# Designing a minibinder for a bacterial DUF4259 protein

The target is a bacterial DUF4259 domain-containing protein, and the sequence here may cover just one domain. The site in question combines the start of the chain, an acidic stretch of helix, a largely hydrophobic loop and a segment near the far end.

Target sequence: MGAWGGAAWDNDDAADWFGDLFAATKLAQRVEKALKTKDVEEYAGKIRAAAYMLVALGRVYIWPVEDLDRHLRLAIEKLDAISRLEDYEGDENIAAEIAELRSRLKTLGAEPGAADDDAP

Starting minibinder, 91 residues: GGRALKNILQLIKIKNAEYESKIKAAKAAGDKEKAKEIAAKYEELVGEIMLPNAEFLLKKVKVSDEEKEKFKKELEELKKRYEEIMKLASQ

Predicted starting complex, target first:
Amino acid sequence: MGAWGGAAWDNDDAADWFGDLFAATKLAQRVEKALKTKDVEEYAGKIRAAAYMLVALGRVYIWPVEDLDRHLRLAIEKLDAISRLEDYEGDENIAAEIAELRSRLKTLGAEPGAADDDAP
Amino acid sequence: GGRALKNILQLIKIKNAEYESKIKAAKAAGDKEKAKEIAAKYEELVGEIMLPNAEFLLKKVKVSDEEKEKFKKELEELKKRYEEIMKLASQ
């Protein structure tokens, strides 16, 4: 039994596999480059897609730990800017993405065992 | 092997440095209430979440005895550092 929670990433085999995947693809670096795109209005779609990688994979046991805090903050900053564009005004989906990233940042390290009764 | 444990230990190290810096800045500004507020968040995150998770992962890790001993020593150092930072916040 190598699992310590119910999610697909709550085990050492998954953590090893993700670590290797990020190293082989340079995924975190590619996401950062896209997030750093300066013209938010013109490239909102690309930036939001890159930020969604953090929504989906920005967890302590998946994302490179040294980049995680910085990338979460950058993704939030960029989605906030996108949410102020006319085309995204009042969009509940982007608001939910931002909320998820903020929660992720606030509770870094809460993944193993935290989903059970010991959640902090 | 042991990637999850390595990750949480590295995250604890990063957060120890971050919170020590914040506590020192608050104390240097004479804002003892801010230092206590920062220490409370640090205790909640590192003390109550990250350190227990690292202990749990250390018990489960499947690595050589030599490697496990290295992780154990690293965790002990991080716990010692945590206590030092909490003491700093109380002064």
């Amino acid at each position: 039994m190598g699992a310590w929670g119910g999610a697909a990433w709550d085990n050492d085999d998954a953590a090893d596999w993700f670590g290797d995947l990020f190293a082989a693809t340079k995924l975190a670096q590619r996401v950062e480059k896209a997030l750093k795109t300066k013209d938010v209005e013109e490239y909102a779609g690309k930036i939001r897609a890159a930020a969604y990688m953090l929504v989906a994979l920005g967890r302590v046991y998946i994302w490179p730990v040294e980049d995680l805090d910085r990338h979460l903050r950058l993704a939030i900053e960029k989605l906030d800017a996108i949410s102020r564009l006319e085309d995204y005004e009042g969009d509940e989906n982007i608001a939910a993405e931002i909320a998820e990233l903020r929660s992720r940042l606030k509770t870094l390290g809460a993944e193993p065992g935290a989903a059970d009764d010991d959640a902090p | 092997g042991g990637r999850a444990l390595k990750n949480i230990l590295q995250l604890i190290k990063i957060k120890n440095a971050e919170y020590e810096s914040k506590i020192k800045a608050a104390k240097a500004a004479g804002d003892k209430e801010k230092a206590k507020e920062i220490a409370a968040k640090y205790e909640e995150l590192v003390g109550e979440i990250m350190l227990p998770n690292a202990e749990f992962l250390l018990k489960k890790v499947k690595v050589s005895d030599e490697e496990k001993e290295k992780f154990k020593k690293e965790l002990e150092e991080l716990k010692k550092r945590y206590e030092e930072i909490m003491k700093l916040a109380s002064q």

Every structure and effect described here is predicted, and none comes from a binding measurement. A script picks the swaps, and each mutant is built on and compared with the best design so far, called the reference.

## R3Y

What happens when R3, in the binder's first helix, becomes tyrosine? The starting design has no reliable docking position, so the arginine has no contacts to report.

The mutant ranks far higher and becomes the reference. Y3 lies against target A15, D16, G19, Y61 and I62. Its backbone hydrogen-bonds to D16 and its hydroxyl to the backbone of I62. A ring with a polar tip probably anchors the helix by combining broad packing with a directional bond.

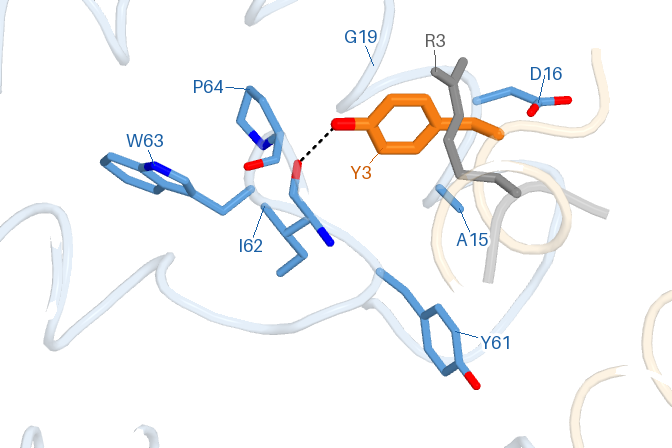
R3Y beside target A15, D16, Y61 and I62, with the old side chain gray, the new one orange and target residues blue. In every panel, a dashed line is a polar contact in that particular model; a bond that most other predictions lack is treated as absent in the text.

## G2V, Y3K and N53R

How do valine, lysine and arginine fare at these positions? Binder G2 bonds through its backbone to target D16, Y3 sits by target Y61 and I62, and N53, in the second helix, touches target A3.

Predicted binding is far weaker, and the binder can no longer be placed reliably. Losing the tyrosine is a likely cause, though the other swaps may contribute.

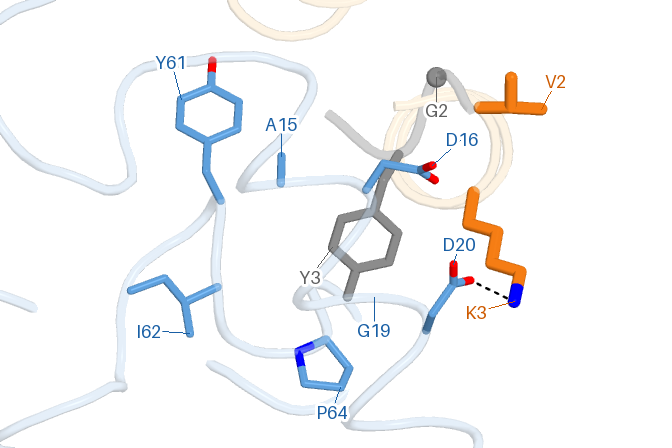
Y3K and G2V near target A15, D16, Y61 and I62.

## K15Q

Can glutamine stand in for binder K15, which reaches from the first helix to hydrogen-bond with the backbone of target L108?

The modelled interface deteriorates. Q15 finds no lasting partner, and binder N53 and F56 lose contacts at the target's N-terminus. Glutamine may be too short to keep the bond.

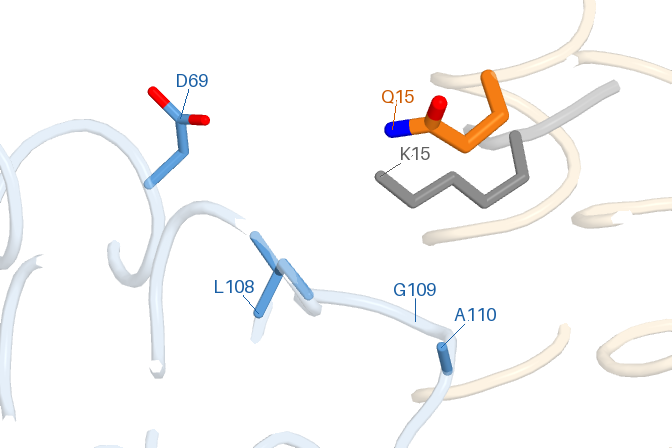
K15Q with target L108, G109 and A110.

## I8M, Q10K and N53Q

What comes of changing both helices at once? In the first, I8 grazes target Y61 and Q10 rests on target V65. In the second, N53 touches target A3.

This mutant ranks higher, and all three swaps enter the reference. M8 brushes target V60 and Y61, while K10 keeps V65 and adds a salt bridge to target E66. Q53 meets target G2 and hydrogen-bonds to Y61 and the A3 backbone, although binder L57 loses A3. The new polar links plausibly explain the gain, but no swap is tested alone.

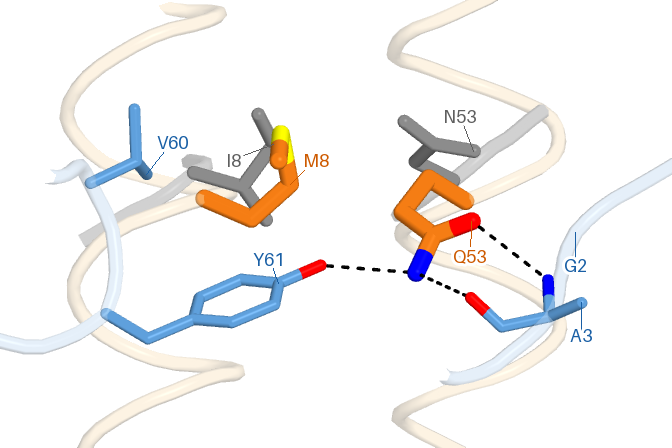
N53Q and I8M among target G2, A3, V60 and Y61.

## L11M and K22Y

Does the first helix suit methionine at 11 and tyrosine at 22? Binder L11 nestles among target V60, V65 and L108, while K22 has no regular partner.

The pair is predicted to destabilize the complex. Y22 reaches target P112, but M11 keeps only V65, and binder L45 loses target G109. Branched leucine may fill this hydrophobic patch better.

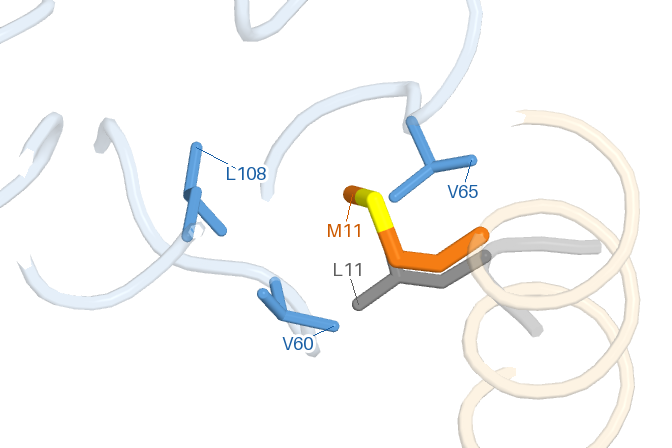
L11M beside target V60, V65 and L108.

## Y3F, Q53G and F56D

What if Y3 loses its hydroxyl, Q53 its side chain and F56 its ring, in exchange for an acid? The hydroxyl bonds to target I62, Q53 bonds to target A3 and Y61, and F56, in the second helix, covers target G2, A3 and W4.

The mutant ranks far lower, with no dependable binding position. Removing hydrogen bonds and aromatic packing together is probably too much, so the hydroxyl's own worth stays unknown.

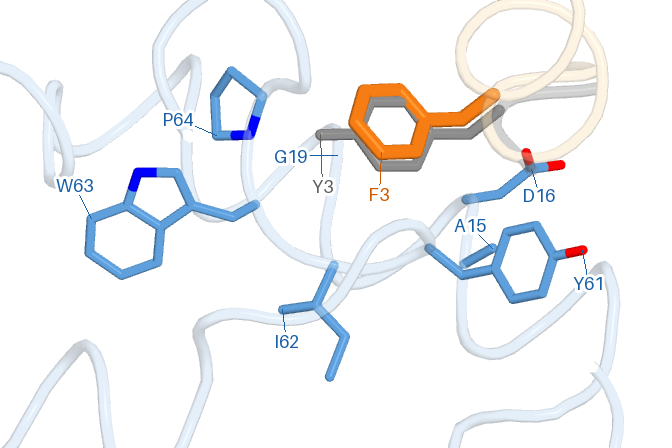
Y3F near target A15, D16, Y61 and I62.

## Y3Q, A4W and L45S

Can the aromatic ring move one place along the helix while L45 becomes serine? Binder Y3 spans the target's acidic helix and hydrophobic loop, A4 sits against target W4 and Y61, and L45, in the second helix, meets target L108 and G109.

The modelled interface deteriorates sharply, and the binder shifts. The new tryptophan adds contacts with target D10, N11 and D12, but Q3 lacks tyrosine's hold on the loop and S45 has no lasting contact. Bulk at position 4 may displace a helix that has also lost its anchor.

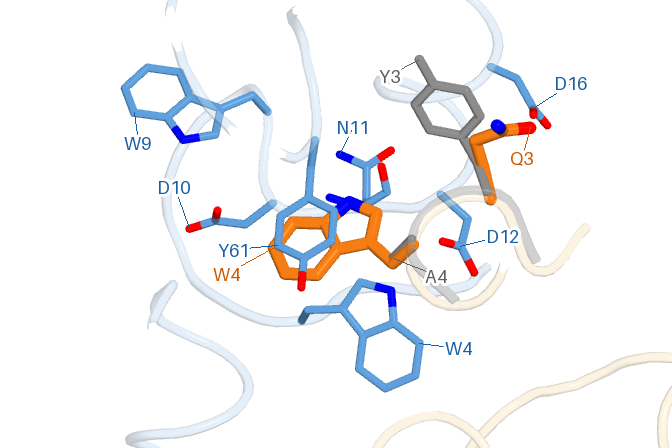
A4W and Y3Q near target W4, D12, D16 and Y61, with the old binder laid onto the new pose.

## K22Y, P52I and F56K

How does the target respond to these three swaps? Binder K22 has no regular contact, P52 in the second helix touches target M1, and F56 covers target G2, A3 and W4.

Predicted binding is weaker. Y22 again reaches target P112, but I52 and K56 both disengage. Binder K60 bonds to the target A3 backbone as Q53 lets go, which apparently cannot repay the lost packing.

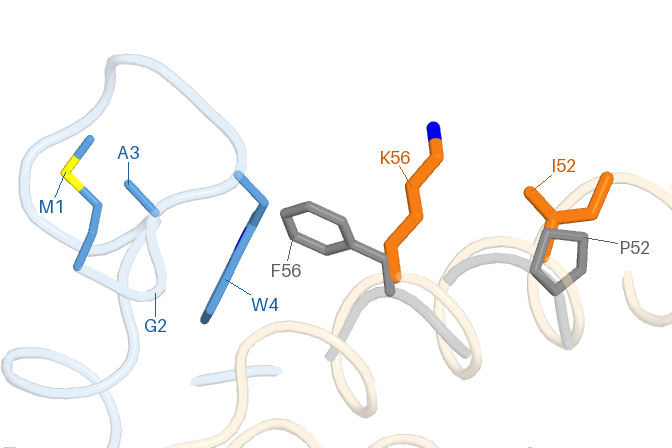
F56K and P52I with target M1, G2, A3 and W4.

## K10M, Y19S and K60Y

What follows from replacing two lysines and a tyrosine? Binder K10 pairs with target E66, Y19 in the first helix bonds to the target G109 backbone, and K60 in the second skims target D12.

The design ranks lower. M10 still touches target V65 but cannot form a salt bridge, S19 holds nothing, and Y60 meets target G2. Lost polar links, including that of binder Q53 to target A3, likely outweigh the added packing.

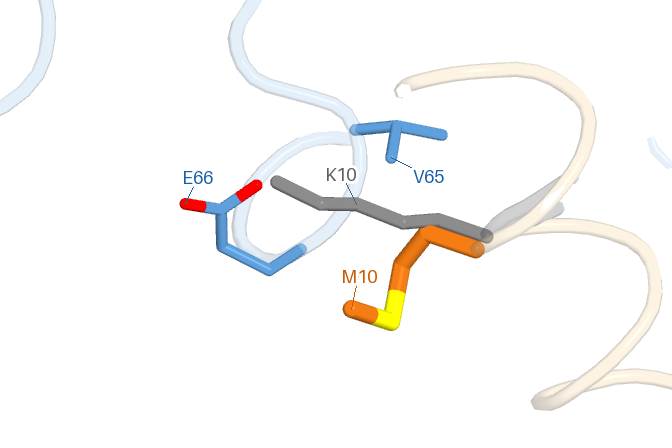
K10M beside target V65 and E66.

## A4W, I14Y and P52V

Is there room for two more rings on the first helix, along with valine at 52? Binder A4 faces target W4 and Y61, I14 grazes target V65 and E66, and P52 touches target M1.

The swaps are predicted to destabilize the complex greatly, leaving no trustworthy docking. Both mutants containing A4W fare badly, which suggests crowding at position 4, though neither isolates it.

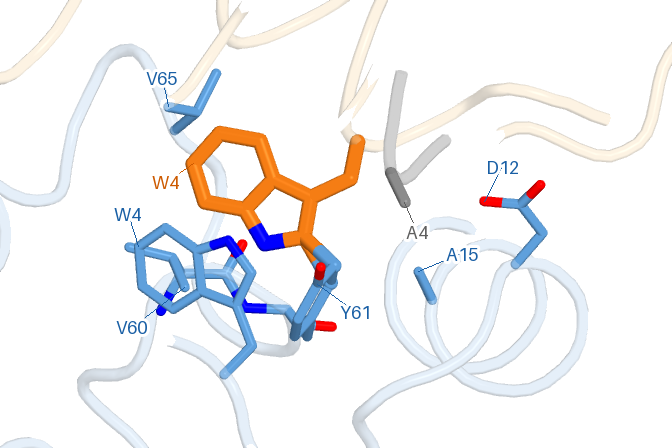
A4W among target W4, D12, A15 and Y61.

## N7Q and I49E

What do a longer amide at 7 and an acid at 49 bring? Binder N7, in the first helix, hydrogen-bonds to the backbones of target V60 and W63 and touches V65. I49, in the second helix, has no persistent contact.

The modelled interface improves, and both swaps join the reference. Q7 keeps those interactions and adds packing against V60, while binder I14 takes over from L11 on target V65. E49 stays unengaged, so a better fit at position 7 is the likelier explanation, although the swaps are not separated.

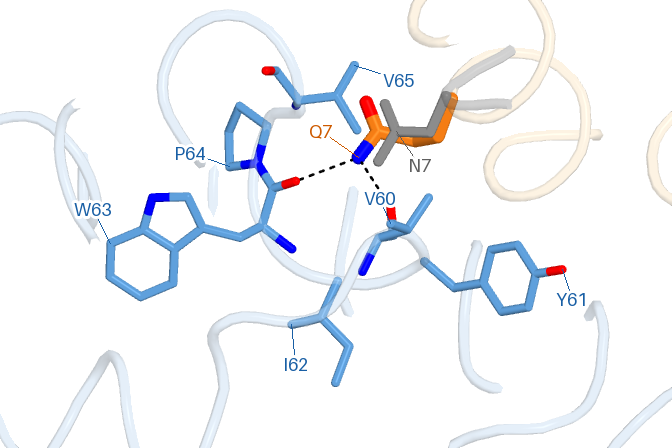
N7Q along target V60, W63 and V65.

## F56L

Can leucine do the job of binder F56, whose ring lies across target G2, A3 and W4?

The mutant ranks lower. L56 retains only W4, and binder K60 replaces Q53 in bonding to target A3. A new contact between binder K22 and target D118 does not make up the difference. A broad, flat ring seems to cover the target's N-terminus better.

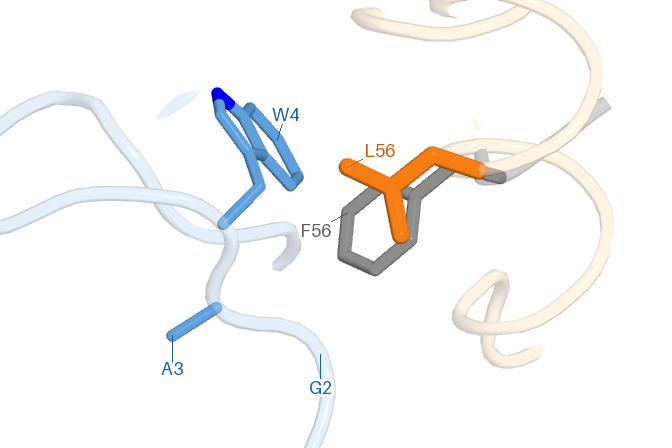
F56L next to target G2, A3 and W4.

## Q7E and M8F

How does the hydrophobic loop receive an acid and a ring? Binder Q7 bonds to the backbones of target V60 and W63, and M8 now rests on target Y61.

Predicted binding is much weaker. F8 contacts V60 and Y61, while E7 bonds to the target V65 backbone instead and sits near the like-charged target E66. Binder Y3 also loses the loop. Glutamate cannot donate hydrogen bonds to backbone carbonyls as an amide does, and repulsion probably adds to the cost.

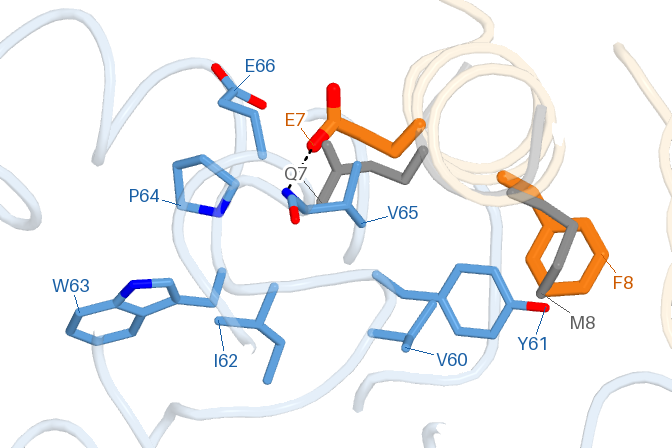
Q7E and M8F with target V60, Y61, V65 and E66.

## K10M, K41F and F56I

What if hydrophobic residues replace two lysines and F56 becomes isoleucine? Binder K10 forms a salt bridge with target E66, as does K41, in the second helix, with target E111. F56 covers the target's N-terminus.

The modelled interface deteriorates greatly. M10 keeps target V65, but F41 only brushes target G109 and I56 hardly reaches target A3. Lost charge pairing and lost ring packing may both matter.

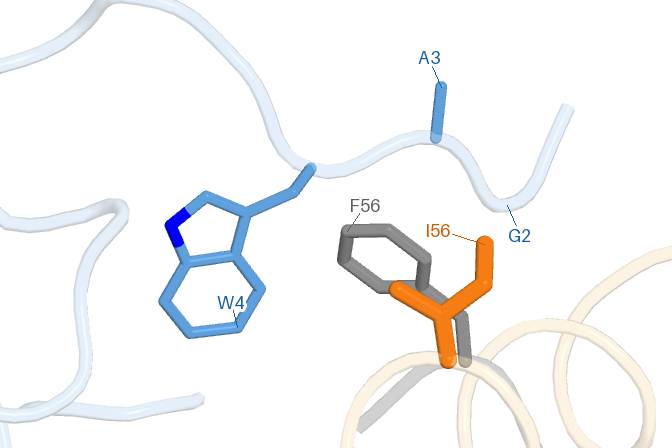
F56I beside target G2, A3 and W4.

## L57V

Does one carbon matter at binder L57, which presses from the second helix against target W4 and Y61?

This swap alone ranks far lower. V57 keeps W4 but misses Y61, while binder Q53 loses its bond to target A3 and F56 loses target G2 and A3. Leucine's reach appears to help seat its neighbors too.

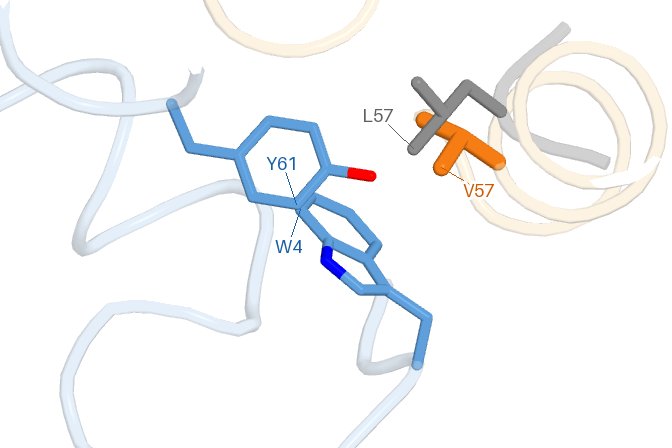
L57V with target W4 and Y61.

## A4V

What does a modest enlargement do at binder A4, whose methyl group meets target W4 and Y61?

It is predicted to destabilize the complex severely. V4 touches the same residues, yet binder Y3 loses target Y61, L45 loses target L108, and Q53 loses its bond to target A3. As suspected with tryptophan, extra bulk probably pushes the binder out of its close fit.

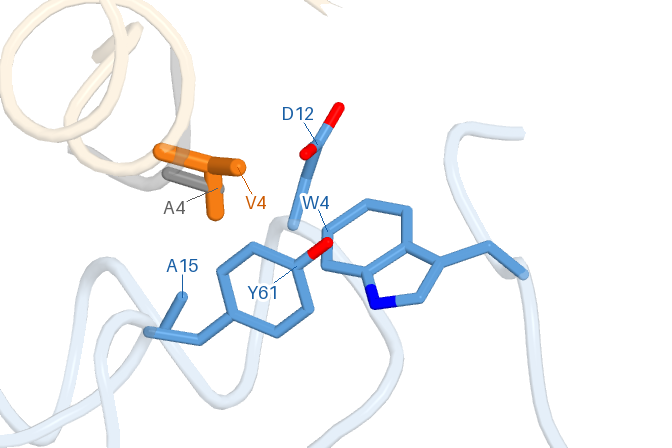
A4V among target W4, D12, A15 and Y61.

## Q7I and K62H

Can isoleucine serve at 7, with histidine at 62? Binder Q7 bonds to the backbones of target V60 and W63, whereas K62 sits in a loop with no regular partner.

Predicted binding drops steeply, and the binder moves. I7 lies against target Y61 and V65, H62 stays free, and the backbone bonds of binder G2 and Y3 switch from target D16 to D12. The amide's hydrogen bonds likely keep the helix in register.

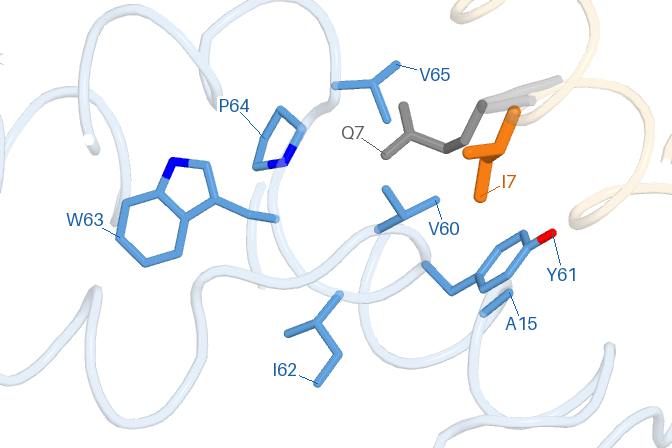
Q7I near target V60, Y61, W63 and V65.

## Y3N and K60H

How do asparagine at 3 and histidine at 60 compare with the reference? Binder Y3 bridges target A15, D16 and G19 to Y61 and I62, and K60 lightly touches target W4 and D12.

The mutant ranks lower. N3 hydrogen-bonds to A15 and D16 but misses the loop, while H60 meets target M1 and G2. Binder Q7 and Q53 lose their bonds to target V60 and A3, respectively. Asparagine seems too short to span the gap.

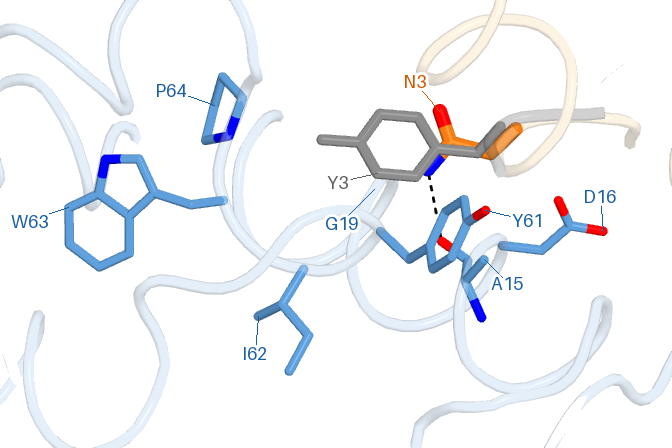
Y3N beside target A15, D16, Y61 and I62.

## K41G, Q53M and K62F

What happens when three polar residues turn nonpolar? Binder K41 pairs with target E111, Q53 bonds to target A3 and Y61, and K62 has no lasting contact.

The modelled interface deteriorates. G41 and F62 hold nothing, M53 only skims target W4 and Y61, and binder F56 loses target G2. The missing salt bridge and hydrogen bonds are plausible causes, and glycine may also loosen the helix.

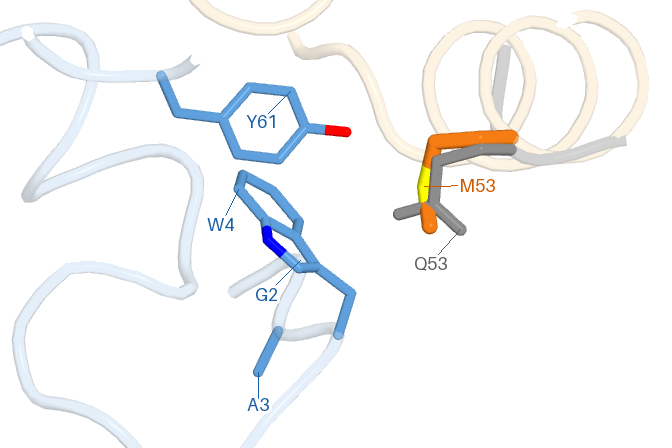
Q53M with target G2, A3, W4 and Y61.

## The final design

The best design is the N7Q and I49E mutant, which also carries R3Y, I8M, Q10K and N53Q. It ranks far higher than the start, and its interface is predicted with confidence.

Final sequence: GGYALKQMLKLIKIKNAEYESKIKAAKAAGDKEKAKEIAAKYEELVGEEMLPQAEFLLKKVKVSDEEKEKFKKELEELKKRYEEIMKLASQ

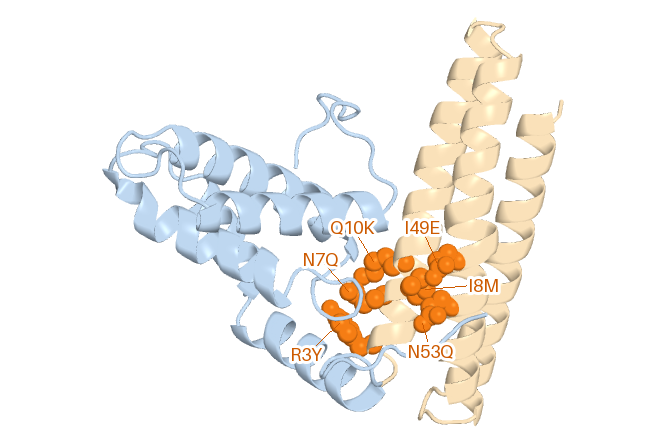
The whole final complex, with the target pale blue, the binder pale orange and side chains that differ from the start as orange spheres.

## What this target wants

On the binder's first helix, the predictions favor tyrosine at 3 to bridge the target's acidic helix and hydrophobic loop, a small alanine at 4, and an amide at 7, probably best as glutamine, to bond with the loop's backbone. Hydrophobic residues at 8, 11 and 14 cover target V60, Y61, V65 and L108, and lysine at 15 reaches the L108 backbone.

On the second helix, they favor glutamine at 53 for hydrogen bonds to target A3 and Y61, phenylalanine at 56 across the target's N-terminus, and leucine at 57 against target W4 and Y61. Binder L45 and the salt bridges from K10 and K41 to target E66 and E111 also look worth keeping, though that evidence comes only from combined swaps.

The predictions argue against bulk at 4, an acidic or purely hydrophobic residue at 7, removing the ring at 3 or 56, and shortening the side chain at 57.